The target was a putative pterin-4-alpha-carbinolamine dehydratase from Planctomycetota.

Target sequence: MAKKPTRPAAGSGPSKAAAAPSAPTSAGGNHAPVISDAEIETRLTTMPEWGHVGEALQRTFIFPDFVKAMTFVDRVAEEAEKAQHHPDILIRYNKVTMTLSTHDSGGITQKDFDLAQAMDRLA

Starting antibody Fv, numbered sequentially along each chain: VH: QVQLVQSGAEVKKPGASVKVSCKASGYTFTSRPMNWMRQAPGQGLEWMGWIILSKGKPTYADKFQGRVTFTLDTSISTAYMELSRLRSDDTAVYYCARLQPGKEAKYYWGQGTLVTVSS VL: DVVMTQSPLSLPVTLGQPASISCRSSQSLLNSNGSNFLHWYLQKPGQSPQLLIYLASKRESGVPDRFSGSGSGTDFTLKISRVEAEDVGVYYCMQVLQLPVTFGQGTKLEIK

Computed backbone of the complex, before any changes:
Amino acid sequence: MAKKPTRPAAGSGPSKAAAAPSAPTSAGGNHAPVISDAEIETRLTTMPEWGHVGEALQRTFIFPDFVKAMTFVDRVAEEAEKAQHHPDILIRYNKVTMTLSTHDSGGITQKDFDLAQAMDRLA
Amino acid sequence: QVQLVQSGAEVKKPGASVKVSCKASGYTFTSRPMNWMRQAPGQGLEWMGWIILSKGKPTYADKFQGRVTFTLDTSISTAYMELSRLRSDDTAVYYCARLQPGKEAKYYWGQGTLVTVSS
Amino acid sequence: DVVMTQSPLSLPVTLGQPASISCRSSQSLLNSNGSNFLHWYLQKPGQSPQLLIYLASKRESGVPDRFSGSGSGTDFTLKISRVEAEDVGVYYCMQVLQLPVTFGQGTKLEIK
């Protein structure tokens, strides 16, 4: 299955510190706004298994065995392809570490949160 | 199994500064801010702010902006809170607290550090 | 910030009688996953706060079954079916849905 490069998500809200008005943009002007650190931490209060690690969201999922871990990965792959937004996936036997960021935006965007929530439902 | 161990009680004069440490042991992979709270005698708990451990980036409650500084020493898994220009109404027990991993949204709490400000 | 309001602030109770403490939030604490992100703590004299009830209704390990929590959304109640001497202290509700986390003013439970 071919993976598509991560695209910036559309969103609202400021980039830096406080309520920054306009988001930074890349060439082409299609980047999702970066969510502020304060807002990230507020949202993560309701997603307590996820961590804010550097410029990414990260969670390790643990399964009874390798087959069940791979089944979860396949389900995530379908959601990621539908969203046109893809995680870094580290698989160590029955443990799957998902790392989410929006490379083109240079941070964490709504796309990262949407996919994290989808992964939580699939687990 | 996370433990937050704070430094011992301090007595300060008005105008001085105090620096409270909070050492984490049994740290889990999940990264969350270290929160700082205080409780004046006979009063409720008051949030002072937090520091994002992965970035060393603090956020301060408005009331304490300009007087409080949060820092971190990752080599010894220790967070610090320094409060300057102390006043008698800064007398309180100061706590560090951190979200536990898992769906319960529970917090680990330090044992508290009594800071007494008296002239 | 989410404002948490407790009542009563002072609660004298006769040993062996029930006690009830109310906590109201300025915003719903019901998360989309169906859980209410509200905890109850007891602070005994001279001690740090101890967790009693998490997610509005779940009893922390080691907490006696005379303690129970209920409520959803903005209105929550902690009940003690039979107050014992060891229950003396200040009870706090704490919301953990939004940062900054916020607390009720406390309810001081005393044996009269």

Every structure and binding outcome described here came from computation, and none was measured.

The first candidate carried light-chain F37A in CDR-L1, where Phe37 had only grazed target Thr45 and Thr46. It outperformed the start in silico and became the working design. Ala37 brushed target Thr46, and in a shifted pose heavy-chain Arg32 formed a salt bridge with target Glu41. Removing the bulky ring probably let the surfaces settle together differently.

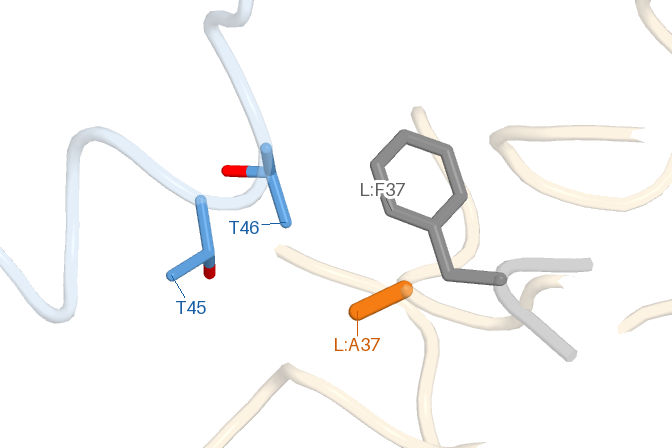
Light-chain F37A beside target Thr45 and Thr46, with the old side chain gray, the new one orange and target residues blue. Only one of the repeated predictions is pictured each time, with dashes for its possible hydrogen bonds; the text goes by what most predictions agree on, which may be fewer bonds.

Light-chain Y54F changed a framework tyrosine that lightly touched target Pro48. This candidate performed on a par with the working design and was set aside. Phe54 rested against Pro48, but the hydroxyl apparently mattered little either way.

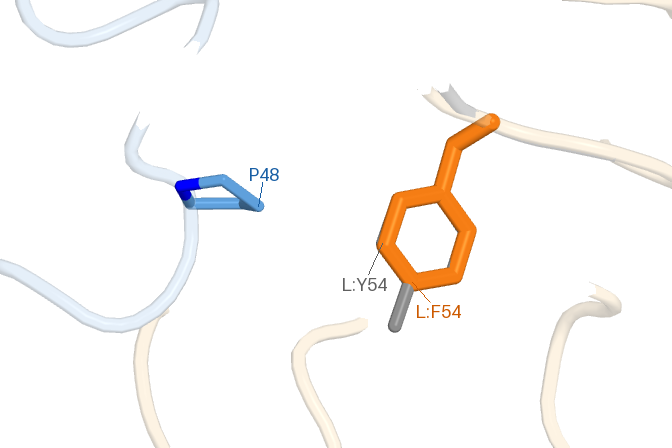
Light-chain Y54F near target Pro48, with the old binder laid onto the new pose.

Heavy-chain I52L and K55S came together in CDR-H2. Ile52 had lain against target Asp37 and Glu41, while Lys55 had formed salt bridges with target Asp37 and Glu55. The computed result was essentially unchanged, and neither swap was kept. Leu52 met target Ala38 and Glu41, and Ser55 had no lasting contact. New light-chain hydrogen bonds to target Asp120 and Arg121 in the altered pose may have offset the lost charge pairs.

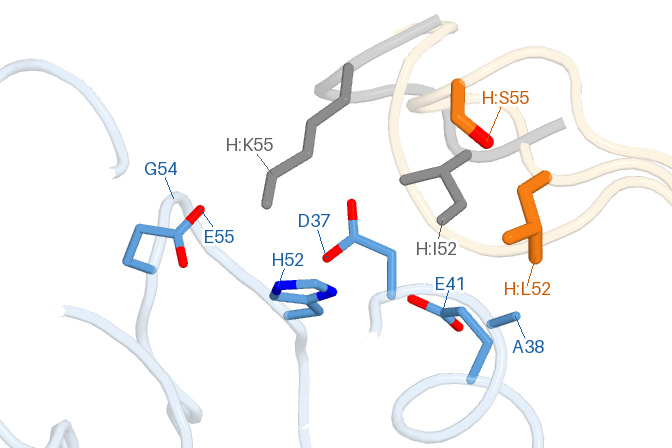
Heavy-chain I52L and K55S with target Asp37, Ala38, Glu41 and Glu55.

In CDR-L1, light-chain S35K replaced a serine that scarcely reached target Thr46. The swap outperformed the working design in silico and was carried forward. Lys35 packed against Thr46, and as the pose moved, heavy-chain Arg32 gained a hydrogen bond to the backbone of target Trp50 while losing one to that of Glu41. Lysine's long carbon chain plausibly spanned a gap that serine could not.

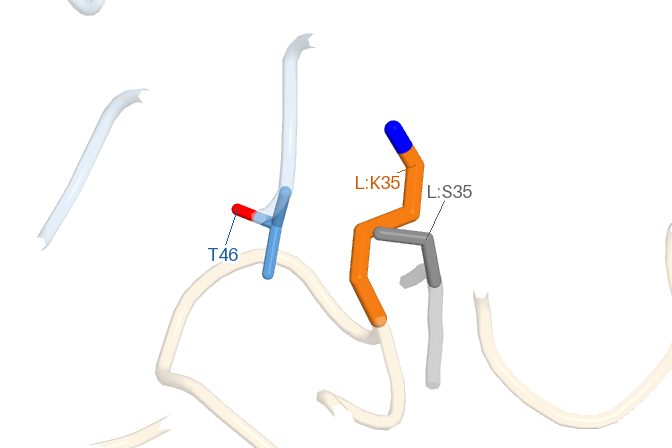
Light-chain S35K beside target Thr46.

Heavy-chain R32E reversed a charge in CDR-H1. Arg32 had paired with target Glu41, leaned on Leu44 and hydrogen-bonded to the target backbone at Leu44 and Trp50. In silico the candidate underperformed by a wide margin and was dropped. No reliable pose emerged, but glutamate would likely repel Glu41, and its side chain could not donate those hydrogen bonds.

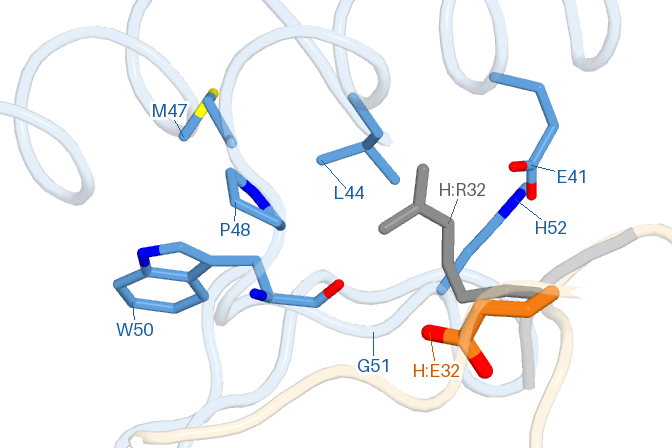
Heavy-chain R32E laid onto the earlier design's pose, near target Glu41, Leu44 and Trp50.

Light-chain L55Y enlarged a CDR-L2 leucine that sat against target Thr46. It underperformed severely in silico, so leucine stayed. Tyr55 still met Thr46, but the binder moved, and heavy-chain Ser31 lost its backbone hydrogen bond with target His52. The ring may have been too large to fit without disturbing other contacts.

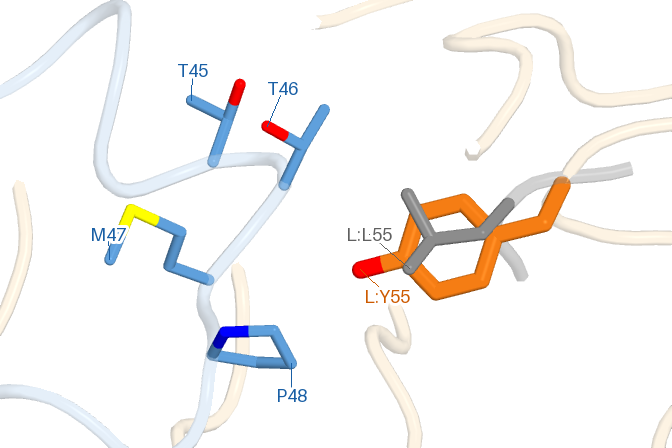
Light-chain L55Y with target Thr45, Thr46, Met47 and Pro48.

The next candidate combined heavy-chain S31E in CDR-H1 with P101L in CDR-H3. Ser31 had touched target His52 and shared a backbone hydrogen bond with it, while Pro101 had skimmed target Pro48, Glu49 and Trp50. Together the swaps outperformed the working design in silico, and both were adopted. In the new pose Leu101 packed against Pro48, heavy-chain Lys103 bonded to that proline's backbone, and Glu31 had no steady partner. This candidate alone could not show which swap helped.

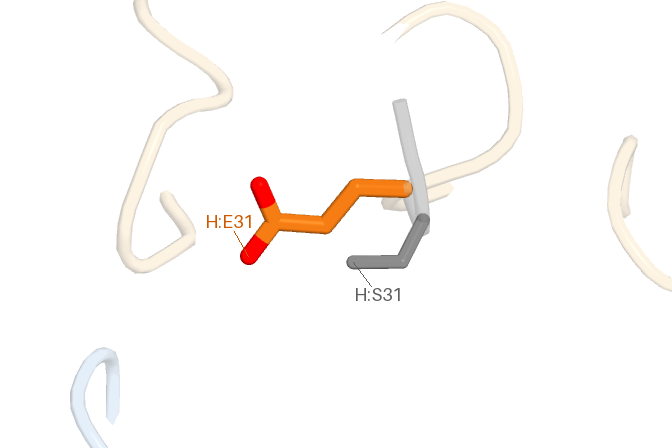
Heavy-chain S31E, with the old binder laid onto the new pose and no target residue close enough to draw.

Heavy-chain E31S was then paired with light-chain V101F in CDR-L3. Neither old residue had held a steady target contact. The pair ran level with the working design and was not retained. Ser31 also lacked a partner, whereas Phe101 reached target Thr45 in a shifted pose. Either both swaps were neutral or their effects cancelled.

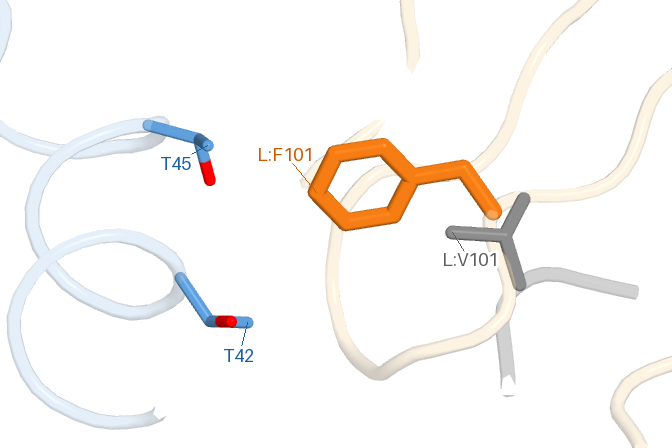
Light-chain V101F near target Thr42 and Thr45.

Heavy-chain K55P replaced the CDR-H2 lysine that paired with target Asp37 and Glu55. This candidate greatly underperformed in silico and was discarded. Pro55 made no lasting contact. Because serine had been tolerated here, albeit alongside I52L, proline's constraint on the loop backbone may have mattered beyond the lost charge.

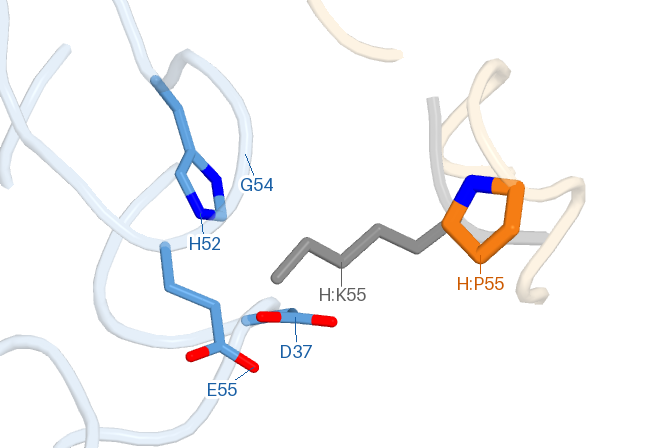
Heavy-chain K55P with target Asp37, His52, Gly54 and Glu55.

Heavy-chain L101P restored the CDR-H3 proline where leucine had rested on target Pro48. The prediction hardly moved, and the working design kept leucine. Pro101 met target Gly51 as the pose adjusted, and heavy-chain Glu31 made a backbone hydrogen bond with target His52. Leucine thus seemed dispensable, which pointed to S31E as the source of the earlier gain.

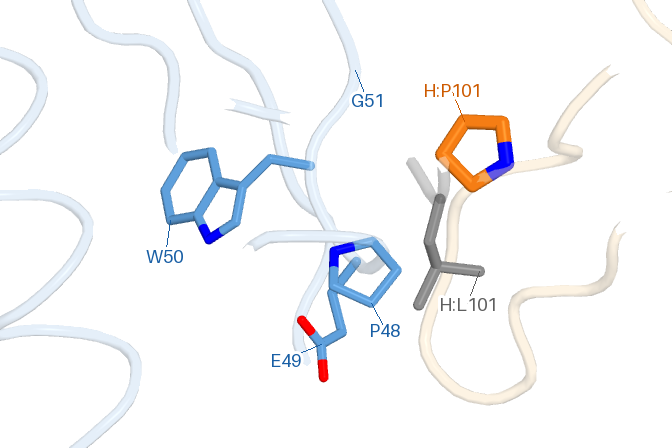
Heavy-chain L101P near target Pro48 through Gly51, with the old binder laid onto the new pose.

Another candidate joined heavy-chain L101F to light-chain N33S in CDR-L1. Leu101 had contacted target Pro48, and Asn33 had hydrogen-bonded to target Thr46 and lain against Gln117. It roughly matched the working design, which stood unchanged. Phe101 engaged target Thr45 through packing and a backbone hydrogen bond, and Ser33 bonded to Gln117. Light-chain packing around Thr46 thinned, suggesting an even trade.

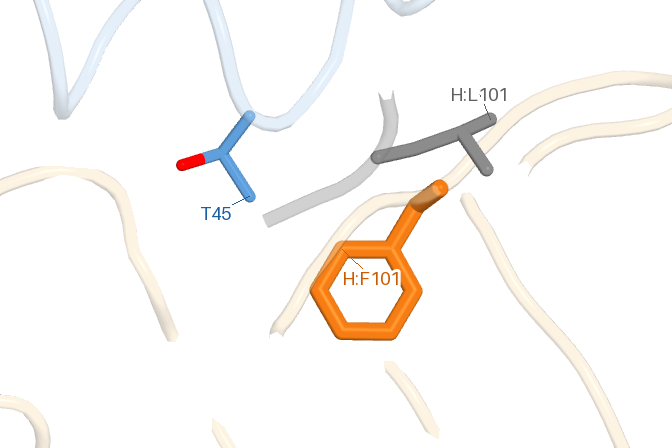
Heavy-chain L101F beside target Thr45, with the old binder laid onto the new pose.

Heavy-chain E31S was next made alone, removing a glutamate with no steady target contact. It underperformed sharply in silico, and Glu31 remained. Ser31 found no partner either, and light-chain Lys35 lost a hydrogen bond to the backbone of target Thr46, but the contacts did not explain so large a drop. The result did suggest that light-chain V101F had compensated when the two swaps were combined.

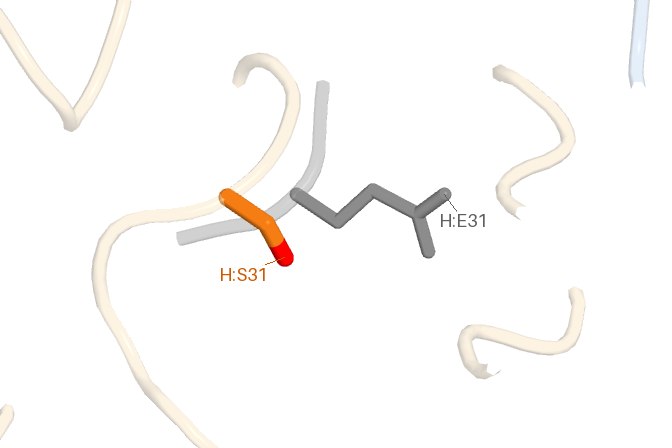
Heavy-chain E31S, with no target residue near enough to be shown.

Light-chain N31A in CDR-L1 was tried with light-chain V101F. Asn31 had packed against and hydrogen-bonded to target Thr46, while Val101 had no regular contact. In silico this candidate outperformed the working design and replaced it. Ala31 kept the packing, and Phe101 just brushed target Thr42 and Thr45. Nearby, Thr45 gained packing from heavy-chain Gln100 and a hydrogen bond from the light-chain Val96 backbone. That bond appeared in both candidates introducing Phe101, so the ring may have helped indirectly, although neither swap was tested alone here.

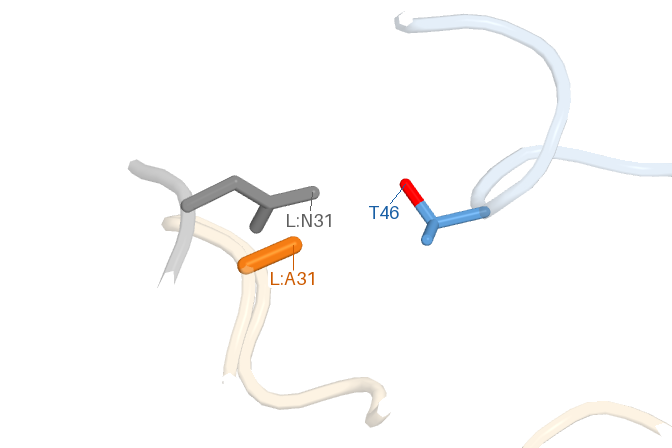
Light-chain N31A beside target Thr46.

Light-chain V96G removed the side chain of a CDR-L3 valine that both packed against target Thr45 and bonded to it through the backbone. The swap underperformed in silico and was rejected. Gly96 preserved the hydrogen bond, but neither it nor heavy-chain Gln100 packed against Thr45. Lost packing and a more flexible loop were the likely costs.

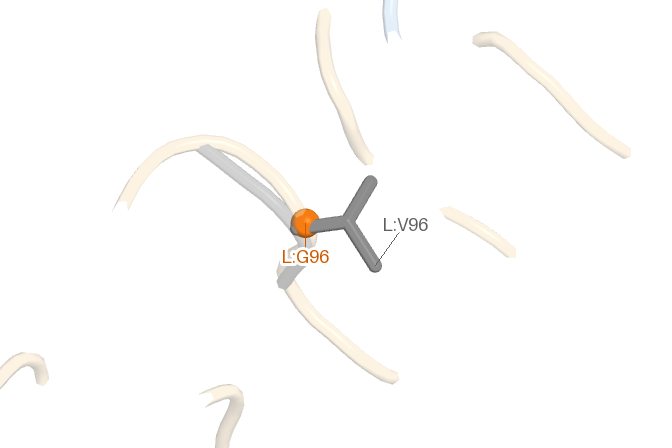
Light-chain V96G, with the old binder laid onto the new pose and no target residue within drawing range.

Light-chain V96A changed the same valine at target Thr45. This candidate outperformed the working design in silico, and the swap was kept. Ala96 retained both the packing and the hydrogen bond, while heavy-chain Arg32, Lys55 and Gln100 gained hydrogen bonds to the target backbone at Pro48, Gly54 and Glu41, respectively. A methyl group probably supplied the contact glycine lacked while crowding the site less than valine.

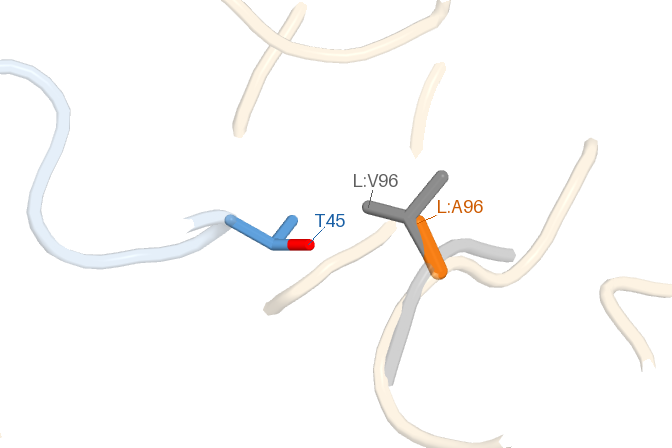
Light-chain V96A beside target Thr45.

Further along CDR-L3, light-chain Q98L and L99Y altered two residues with only glancing contacts, Gln98 to target Thr42 and Leu99 to target Ala38 and Thr42. The pair underperformed heavily in silico and was left behind. Leu98 had no steady contact and Tyr99 hydrogen-bonded to Thr42, but the pose moved and light-chain Ser32 lost its bonds to target Gln117. The larger ring may have displaced the binder, though the swaps were not separated.

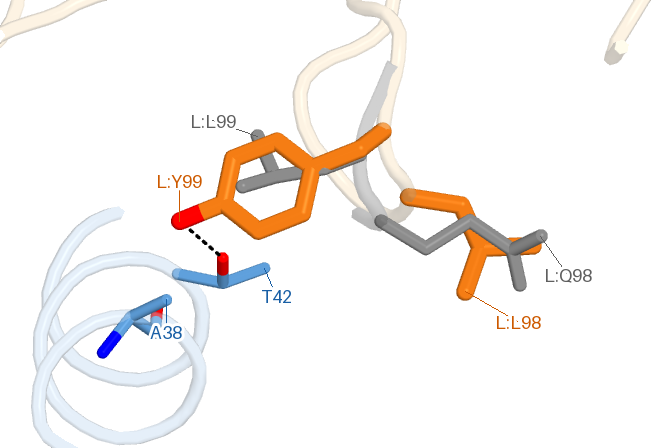
Light-chain Q98L and L99Y near target Ala38 and Thr42.

Heavy-chain K55P was also combined with light-chain A37V. Lys55 had paired with target Asp37 and bonded to the Gly54 backbone, while light-chain Ala37 had grazed target Thr45 and Thr46. The candidate far underperformed the working design in silico, and neither swap was adopted. Val37 remained a marginal contact, Pro55 held none, and heavy-chain Arg32 lost its bond to target Pro48. Proline's earlier effect could account for the drop, leaving valine's role uncertain.

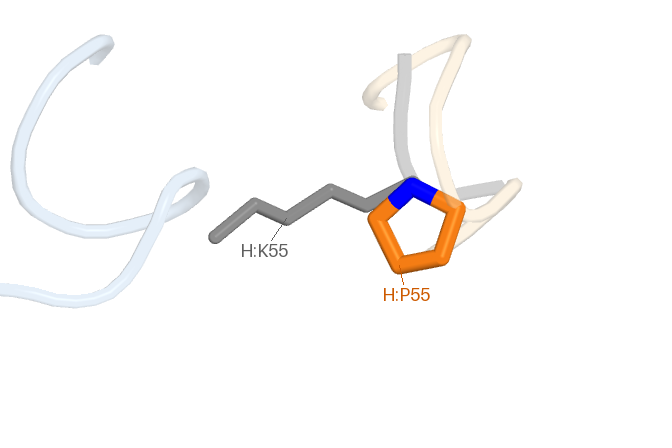
Heavy-chain K55P, with the old binder laid onto the new pose and no target residue close enough to appear.

The best design overall was the candidate that added light-chain V96A. It also carried heavy-chain S31E and P101L and light-chain N31A, S35K, F37A and V101F. It far outperformed the start in silico, and its interface was predicted with confidence.

Final sequence: VH: QVQLVQSGAEVKKPGASVKVSCKASGYTFTERPMNWMRQAPGQGLEWMGWIILSKGKPTYADKFQGRVTFTLDTSISTAYMELSRLRSDDTAVYYCARLQLGKEAKYYWGQGTLVTVSS VL: DVVMTQSPLSLPVTLGQPASISCRSSQSLLASNGKNALHWYLQKPGQSPQLLIYLASKRESGVPDRFSGSGSGTDFTLKISRVEAEDVGVYYCMQALQLPFTFGQGTKLEIK

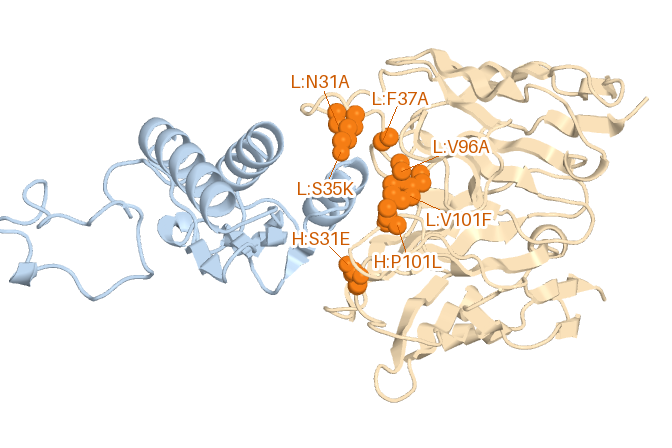
The whole final complex, with the target pale blue, the binder pale orange and side chains that differ from the start as orange spheres.

Taken together, the predictions favored positive, hydrogen-bonding side chains facing the target's acidic helix and neighboring backbone. Heavy-chain Lys55 and Lys57 paired with target Asp37, and heavy-chain Arg32 bonded to the target backbone at Pro48 and Trp50. Heavy-chain Pro33, Trp50 and Ile52 supplied nonpolar packing along target Asp37 to Thr42. Glutamate was preferred to serine at heavy-chain position 31 for reasons the contacts left unclear, whereas heavy-chain position 101 tolerated several nonpolar residues.

Around target Thr45 and Thr46, the predictions favored a close fit from the light chain: alanine at 37 and 96, a long lysine at 35, leucine at 55, and Ala31 together with Phe101. Polar light-chain Ser32 and Asn33 extended the interface to target Gln117. The changes predicted to weaken binding were an acid at heavy-chain 32, proline at heavy-chain 55, a lone return to serine at heavy-chain 31, glycine at light-chain 96, tyrosine at light-chain 55, and the light-chain Q98L and L99Y pair.